# Mutations in a nanobody designed against a putative gamma-glutamylcyclotransferase

Target, a putative gamma-glutamylcyclotransferase from Flavobacteriaceae: MSAIALKQEETENLFIYGTLAFKEVQRSLFKRLVPTEEDSLKNYSKDHIRLPDIPEGSIYPILKFTGNPEDEVKGHVLKITRHELTFTDAYEGESYLRKQVNLKSGLEAWCYVAP

Starting nanobody, numbered sequentially along the chain: EVQLVESGGGLVQPGGSLRLSCAASGRTSSLFIMAWFRQAPGQEREFVAGIILRIDLPLYADSVRGRFTNSRDNSKNTLYLQMNSLRAEDTAVYYCAATRFNAADPSDMQDSFAYWGQGTLVTVSS

Co-folded model of the target and the binder:
């Protein structure tokens, strides 16, 4: 199996705006630093919502689709293997859904969004 | 519905040590990150140290790396910050904070945190 063919079959793009961009997290999860590049996701904004039944407004950042091409979320694209994507699914947990998006750079990537 | 209570602040000479505590209560089982922030007079609040609870991974700001250590007790409901080799620039009100979400931006972590304690003052003065 050639290195090029192996790389193509295993490599996924993951767009993140959270702690997976931290080198310490990558070392812990992947046992290596992965290729990481800056990129942006258009038509989304990082919004803040108030949780119900809390005495003061607790604000949680979420990634919200706006459909407005002037809205943009800056983040990072990680190039990881398909096997490593199972590690990031476990790390992010059931509170997030993973979906395919097209980035400002033109790359197709996975992205974790809030339910 | 998460309450954070800091303790352990005080007056200490340069080179000295302090240990801060943050007791968490309420619905703590789904917390993602617990962290320490600090704010000096006239300055913006800044990240100091944190822990990603699911993987028990400590994180540190460059300014405190090697001098401060995060740890937790056996109950996992109390976060400690051991501060060694303290300097005048460490003088600040220290806040414990927590979040349920993995949306922390490496360059602006404080906006990701929903739960905050009231703070404990650390003064480093000769």
């Amino acid at each position: 199996m050639s290195a090029i063919a192996l790389k193509q079959e295993e490599t996924e793009n993951l767009f993140i705006y959270g702690t997976l961009a931290f080198k310490e997290v990558q070392r812990s999860l992947f046992k290596r630093l992965v290729p990481t590049e800056e990129d942006s996701l258009k038509n989304y904004s990082k919004d803040h919502i108030r949780l119900p039944d809390i005495p003061e407004g607790s604000i949680y950042p979420i990634l919200k689709f706006t459909g407005n091409p002037e809205d943009e979320v800056k983040g990072h694209v990680l190039k990881i293997t398909r096997h490593e994507l199972t590690f990031t699914d476990a790390y992010e947990g059931e509170s997030y859904l993973r979906k395919q998006v097209n980035l400002k750079s033109g790359l197709e990537a996975w992205c974790y969004v809030a339910p | 519905e998460v309450q954070l209570v800091e303790s352990g602040g005080g007056l200490v000479q340069p080179g000295g040590s302090l240990r801060l505590s943050c007791a968490a209560s309420g619905r703590t089982s789904s917390l993602f990150i617990m962290a320490w922030f600090r704010q000096a007079p006239g300055q913006e609040r800044e990240f100091v140290a944190g822990i990603i609870l699911r993987i028990d991974l400590p994180l540190y700001a460059d300014s405190v790396r090697g001098r401060f250590t995060n740890s937790r007790d056996n109950s996992k409901n109390t976060l400690y910050l051991q501060m060694n080799s303290l300097r005048a620039e460490d003088t600040a009100v220290y806040y414990c904070a927590a979040t349920r979400f993995n949306a922390a931006d490496p360059s602006d972590m404080q906006d990701s945190f929903a739960y905050w304690g009231q703070g404990t003052l650390v003064t480093v003065s000769s």

All structures and effects on binding described here are computed estimates, not measurements.

## S29I/L57M

Binder Ser29 (CDR1) has no stable contact, while Leu57 (CDR2) lies against target Glu24, Val25 and Ser28. The candidate is predicted to strengthen binding and becomes the parent. The binder repositions, with Met57 meeting target Ser28, Leu29 and Tyr91, and Ile29 grazing Tyr60. Binder Pro58 gains a backbone hydrogen bond to target Ser28, while Arg65 loses its salt bridge to Glu24. Methionine's flexible reach may suit this largely hydrophobic patch, though neither mutation is tested alone.

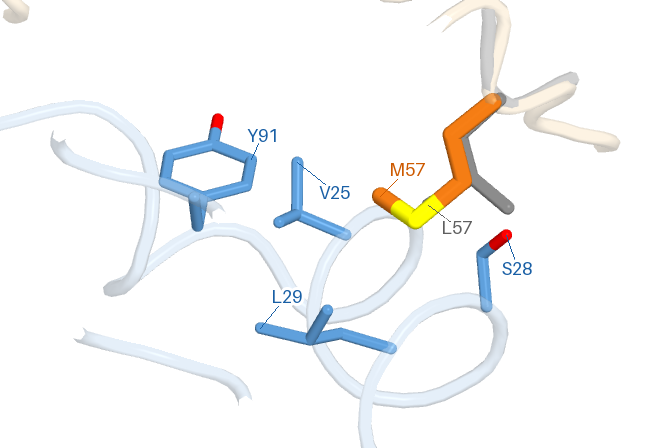
L57M (old side chain gray, new orange) with target Val25, Ser28, Leu29 and Tyr91 (blue), the old binder overlaid on the new pose. In every panel, a dashed line is a polar contact in that particular model; a bond that most other predictions lack is treated as absent in the text.

## S30T/M109S

Binder Ser30 has no lasting contact, and Met109 (CDR3) rests on target Phe22. Computed binding goes down sharply, so the parent stays. Thr30 remains unengaged and Ser109 still meets Phe22. A small polar side chain may cover that ring poorly, but the contacts alone do not explain the drop.

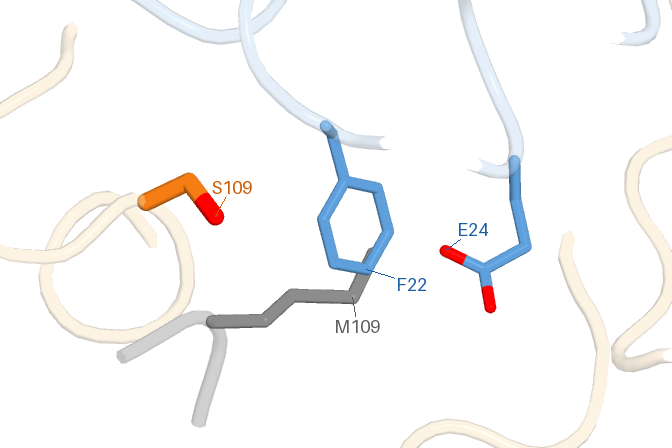
M109S with target Phe22 and Glu24.

## F32Y/R54T

Binder Phe32 leans on target Tyr91, and Arg54 hydrogen-bonds to the backbone of Ala90 and Tyr91. This pair is expected to hurt badly and is discarded. Tyr32 hydrogen-bonds to the Tyr91 backbone, but Thr54 only brushes that residue. Threonine is probably too short to replace arginine as a donor to these helix carbonyls.

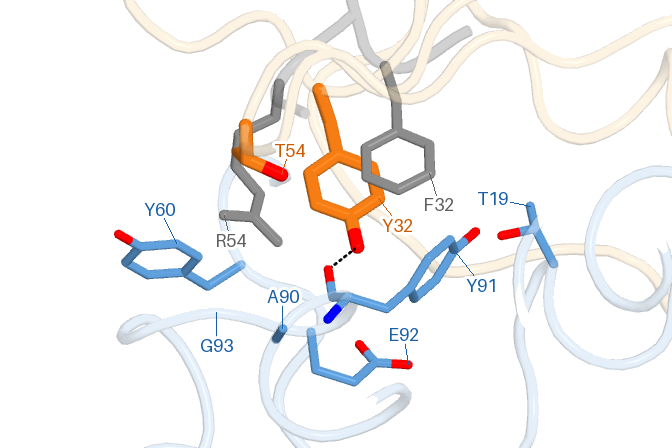
F32Y/R54T with target residues including Ala90, Tyr91 and Glu92.

## F32L/I52T

Binder Phe32 and Ile52 both contact target Tyr91. The mutations are predicted to weaken binding and are dropped. In an altered pose, Leu32 meets target Thr19, Tyr60 and Pro61, while Thr52 skims Val25 and Tyr91. Binder Asn102 loses hydrogen bonds to target Thr19 and Glu92. Reduced hydrophobic cover on Tyr91 may let the binder slide.

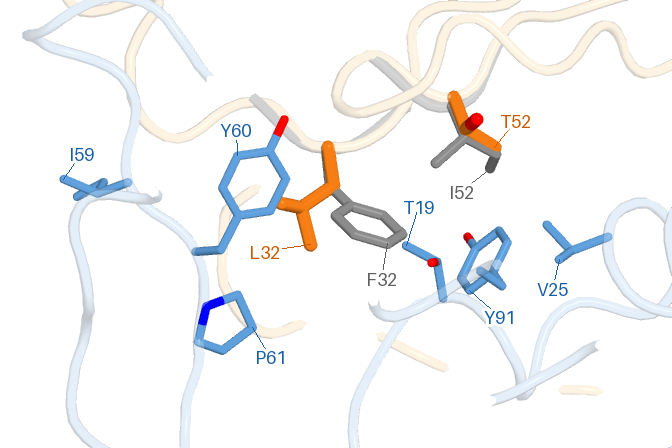
F32L/I52T with target residues including Thr19, Tyr60 and Tyr91, the old binder overlaid on the new pose.

## I52L/M109R

Binder Ile52 sits against target Tyr91, and Met109 against Phe22. The candidate is predicted to be damaging, leaving the parent in place. Both contacts persist, and Arg109 adds a salt bridge to target Glu24. That bridge may not repay the cost of placing a charge beside Phe22, or leucine's different branching may fit less well.

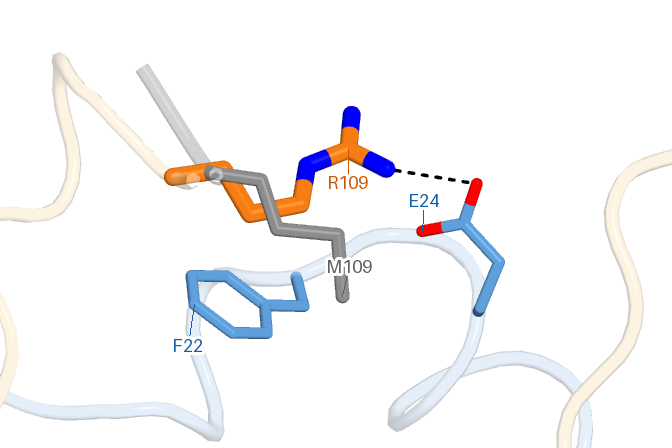
M109R with target Phe22 and Glu24.

## F32I/I52L

The replaced binder residues, Phe32 and Ile52, share target Tyr91. Computed binding falls, and neither mutation is kept. Leu52 stays on Tyr91, but Ile32 finds no stable partner. Binder Arg54 loses its hydrogen bond to the Tyr91 backbone, and Asn102 rearranges its bonding. Position 32 may need an aromatic ring to hold Tyr91.

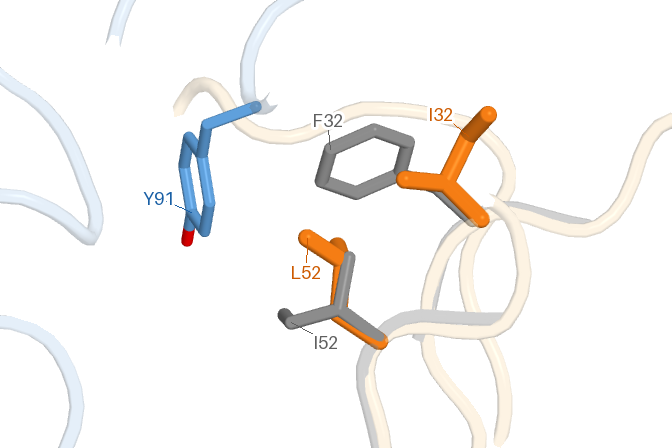
F32I/I52L with target Tyr91, the old binder overlaid on the new pose.

## F101L/P106Q

In the binder's CDR3, Phe101 covers target Ile59, Tyr60 and Pro61, and Pro106 touches Ala21 and His76. The pair is predicted to be tolerated, with no clear gain, so the parent is retained. Leu101 lightly touches target His48 and Ile59, and Gln106 grazes Phe22. A new salt bridge from binder Asp105 to target Lys46 may offset the thinner packing.

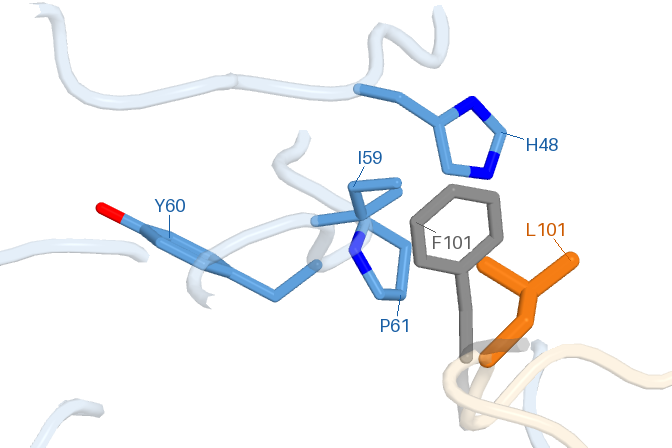
F101L with target His48, Ile59, Tyr60 and Pro61.

## I29L/I55H

Binder Ile29 grazes target Tyr60, while Ile55 lies on Tyr91. These mutations are expected to hurt and are set aside. Leu29 brushes target Glu56 and Ser58, and His55 keeps the Tyr91 contact while hydrogen-bonding to its backbone. However, binder Phe32 leaves Tyr91 and Arg54 loses its bond to Ala90, suggesting that the new bond comes at the expense of neighboring interactions.

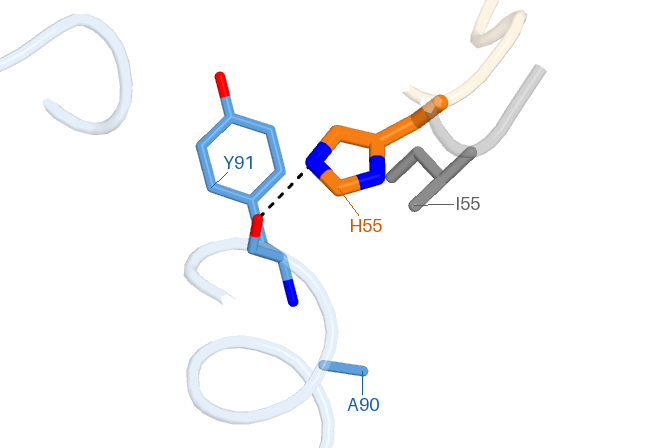
I55H with target Ala90 and Tyr91.

## L59N/A103G

Binder Leu59 contacts target Glu24 and Val25, and Ala103 contacts Pro61. The candidate is predicted to weaken binding severely and is rejected. The complex cannot be modelled reliably, so new contacts are unknown. Asparagine may be too polar for Val25, and glycine may loosen CDR3.

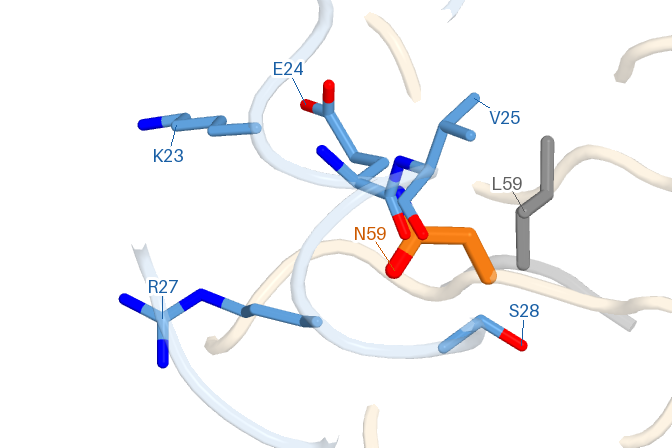
L59N with target residues including Glu24 and Val25, the variant overlaid on the parent's pose.

## P106S/M109I

Binder Pro106 meets target Ala21 and His76, and Met109 meets Phe22. Computed binding goes up, making this candidate the parent. Ser106 only skims Phe22, whereas Ile109 rests on both Phe22 and Glu24. Binder Phe101 also gains target His48. A compact, branched hydrophobe may fit Phe22 better, or losing proline may let the loop settle.

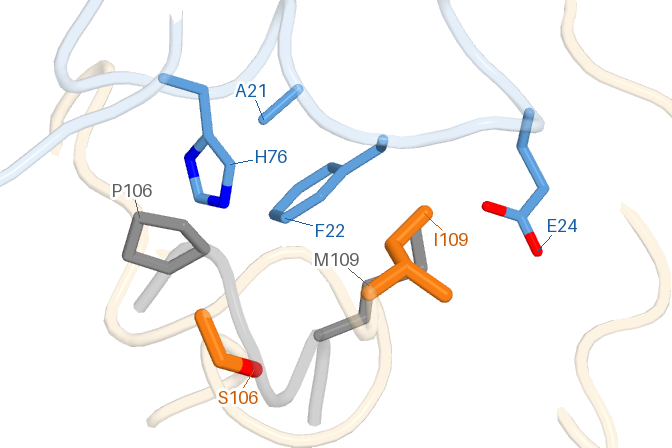
P106S/M109I with target Ala21, Phe22, Glu24 and His76.

## I52V/L59H

Binder Ile52 touches target Tyr91, and Leu59 now rests on Val25. The pair is predicted to be highly damaging and is not adopted. The binder reorients: Val52 moves to target Glu24 and Val25, and Phe32 leaves Tyr91. His59 contacts target Glu24 and Arg27 and hydrogen-bonds to Ser28. Its preference for polar partners may pull the interface out of register.

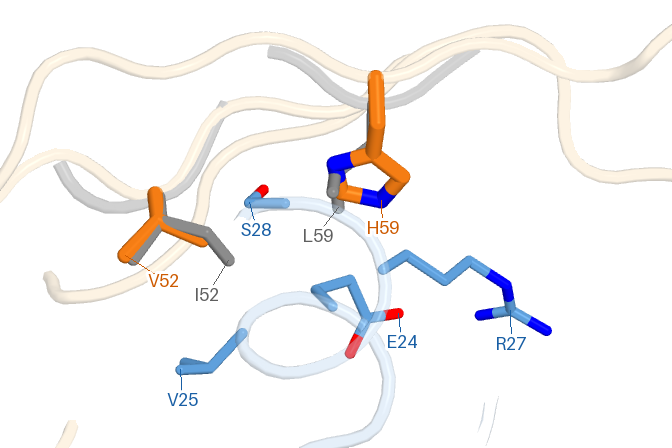
I52V/L59H with target Glu24, Val25, Arg27 and Ser28, the old binder overlaid on the new pose.

## I29T/I33P

Binder Ile29 brushes target Glu56, Gly57 and Ser58, while Ile33 nestles against Thr19 and Phe22. A steep fall in computed binding leaves the parent unchanged. The pose moves, with Thr29 unengaged, Pro33 on target Ser58, and binder Phe32 and Ile52 both off Tyr91. Proline probably distorts the end of CDR1 while removing a useful hydrophobic contact.

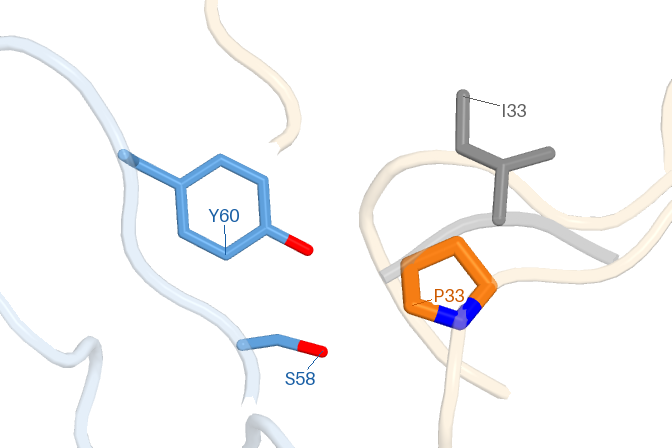
I33P with target Ser58 and Tyr60, the old binder overlaid on the new pose.

## P58Y/I109Y

The backbone of binder Pro58 hydrogen-bonds to target Ser28, and Ile109 spans Phe22 and Glu24. The candidate is expected to hurt greatly and is discarded. Tyr58 keeps the bond, while Tyr109 retains only Phe22, and binder Phe101 leaves target His48. These modest changes do not fully explain the result, though tyrosine may be too bulky at 109, or proline may help shape CDR2.

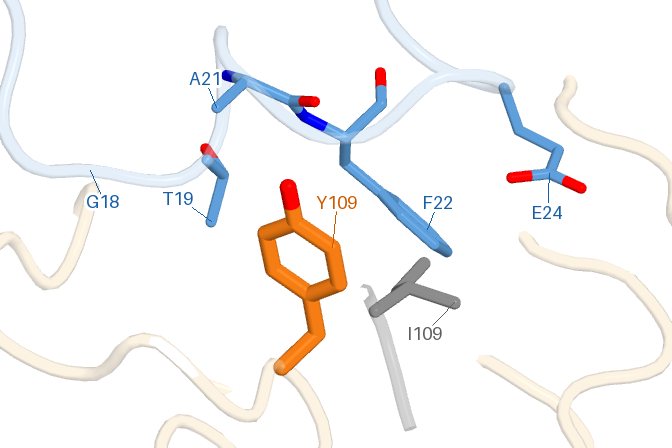
I109Y with target residues including Phe22 and Glu24.

## I29S/I52V

Binder Ile29 skims target Glu56, Gly57 and Ser58, and Ile52 contacts Tyr91. This combination is predicted to be advantageous and becomes the parent. The restored Ser29 grazes Ser58, and Val52 stays on Tyr91, so the contacts reveal little. Serine may better suit a mostly exposed position. The result also suggests that Met57 drove the gain in S29I/L57M, and His59 the loss in I52V/L59H.

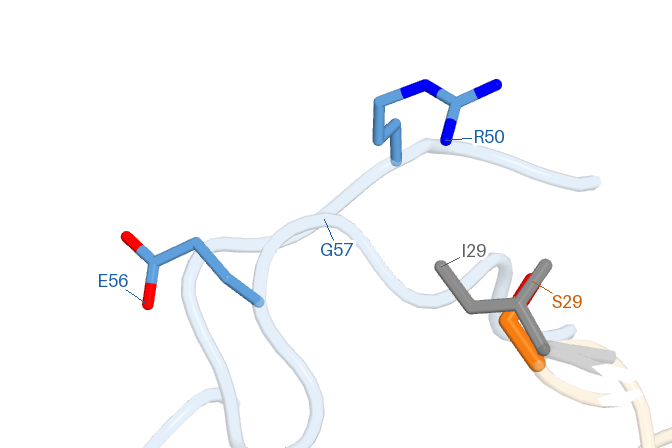
I29S with target Arg50, Glu56 and Gly57.

## R54I/A103P

Binder Arg54 hydrogen-bonds to the backbone of target Ala90 and Tyr91, while Ala103 lightly touches Tyr17, Gly18 and Thr19. The mutations are predicted to weaken binding markedly, and the parent stands. Pro103 keeps those light contacts, but Ile54 merely grazes target Tyr91 and Gly93, and the pose changes. Isoleucine's side chain cannot donate hydrogen bonds, which probably contributes, although proline may also strain CDR3.

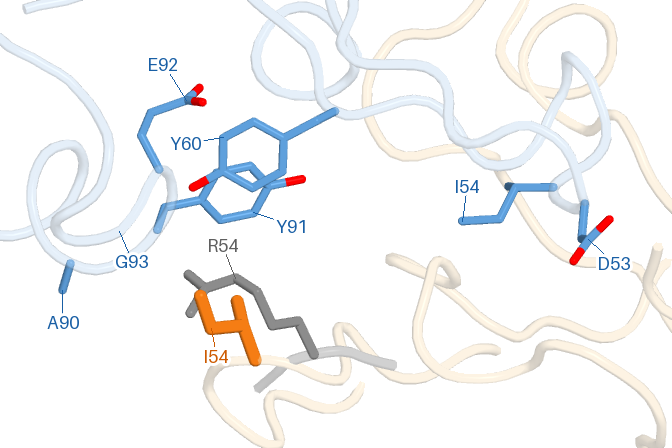
R54I with target residues including Ala90, Tyr91 and Gly93.

## V52F/S106P

Binder Val52 lies on target Tyr91, and Ser106 brushes Phe22 and His76. Computed binding drops heavily, and the candidate is rejected. No reliable binding geometry emerges. Since earlier parents accommodate Pro106, the likelier cause is Phe52 crowding Tyr91.

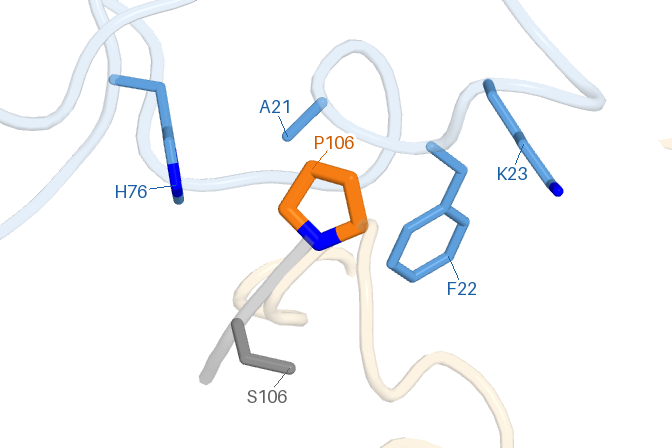
S106P with target Ala21, Phe22, Lys23 and His76, the variant overlaid on the parent's pose.

## What the predictions favor

The best design carries I52V/L57M/P106S/M109I. It has a confidently modelled interface and is predicted to bind far better than the starting nanobody.

Final sequence: EVQLVESGGGLVQPGGSLRLSCAASGRTSSLFIMAWFRQAPGQEREFVAGIVLRIDMPLYADSVRGRFTNSRDNSKNTLYLQMNSLRAEDTAVYYCAATRFNAADSSDIQDSFAYWGQGTLVTVSS

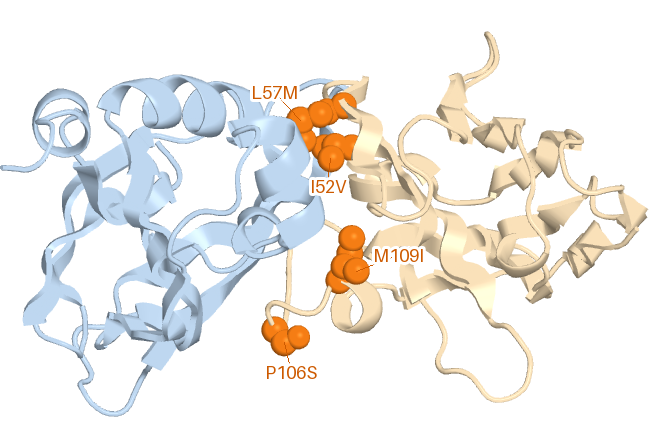
The final complex, with the target pale blue, the binder pale orange and side chains that differ from the start as orange spheres.

Because mutations come in pairs, individual preferences remain inferences. The predictions favor a hydrophobic collar around target Tyr91: phenylalanine at binder position 32, a small branched residue at 52, isoleucine at 55 and methionine at 57. Target Phe22 suits isoleucine at binder positions 33 and 109, and Val25 suits leucine at 59.

The favored polar anchors are binder Arg54 on the target's Ala90 and Tyr91 backbone, Asn102 on Thr19 and Glu92, and the Pro58 backbone on Ser28. Binder positions 29, 101 and 106 appear more forgiving.

The predictions argue against replacing binder Arg54, and against polar residues at 59, proline at 33, a large ring at 52, and serine, arginine or tyrosine at 109. An extra hydrogen bond or salt bridge is not expected to help if it disturbs the surrounding packing.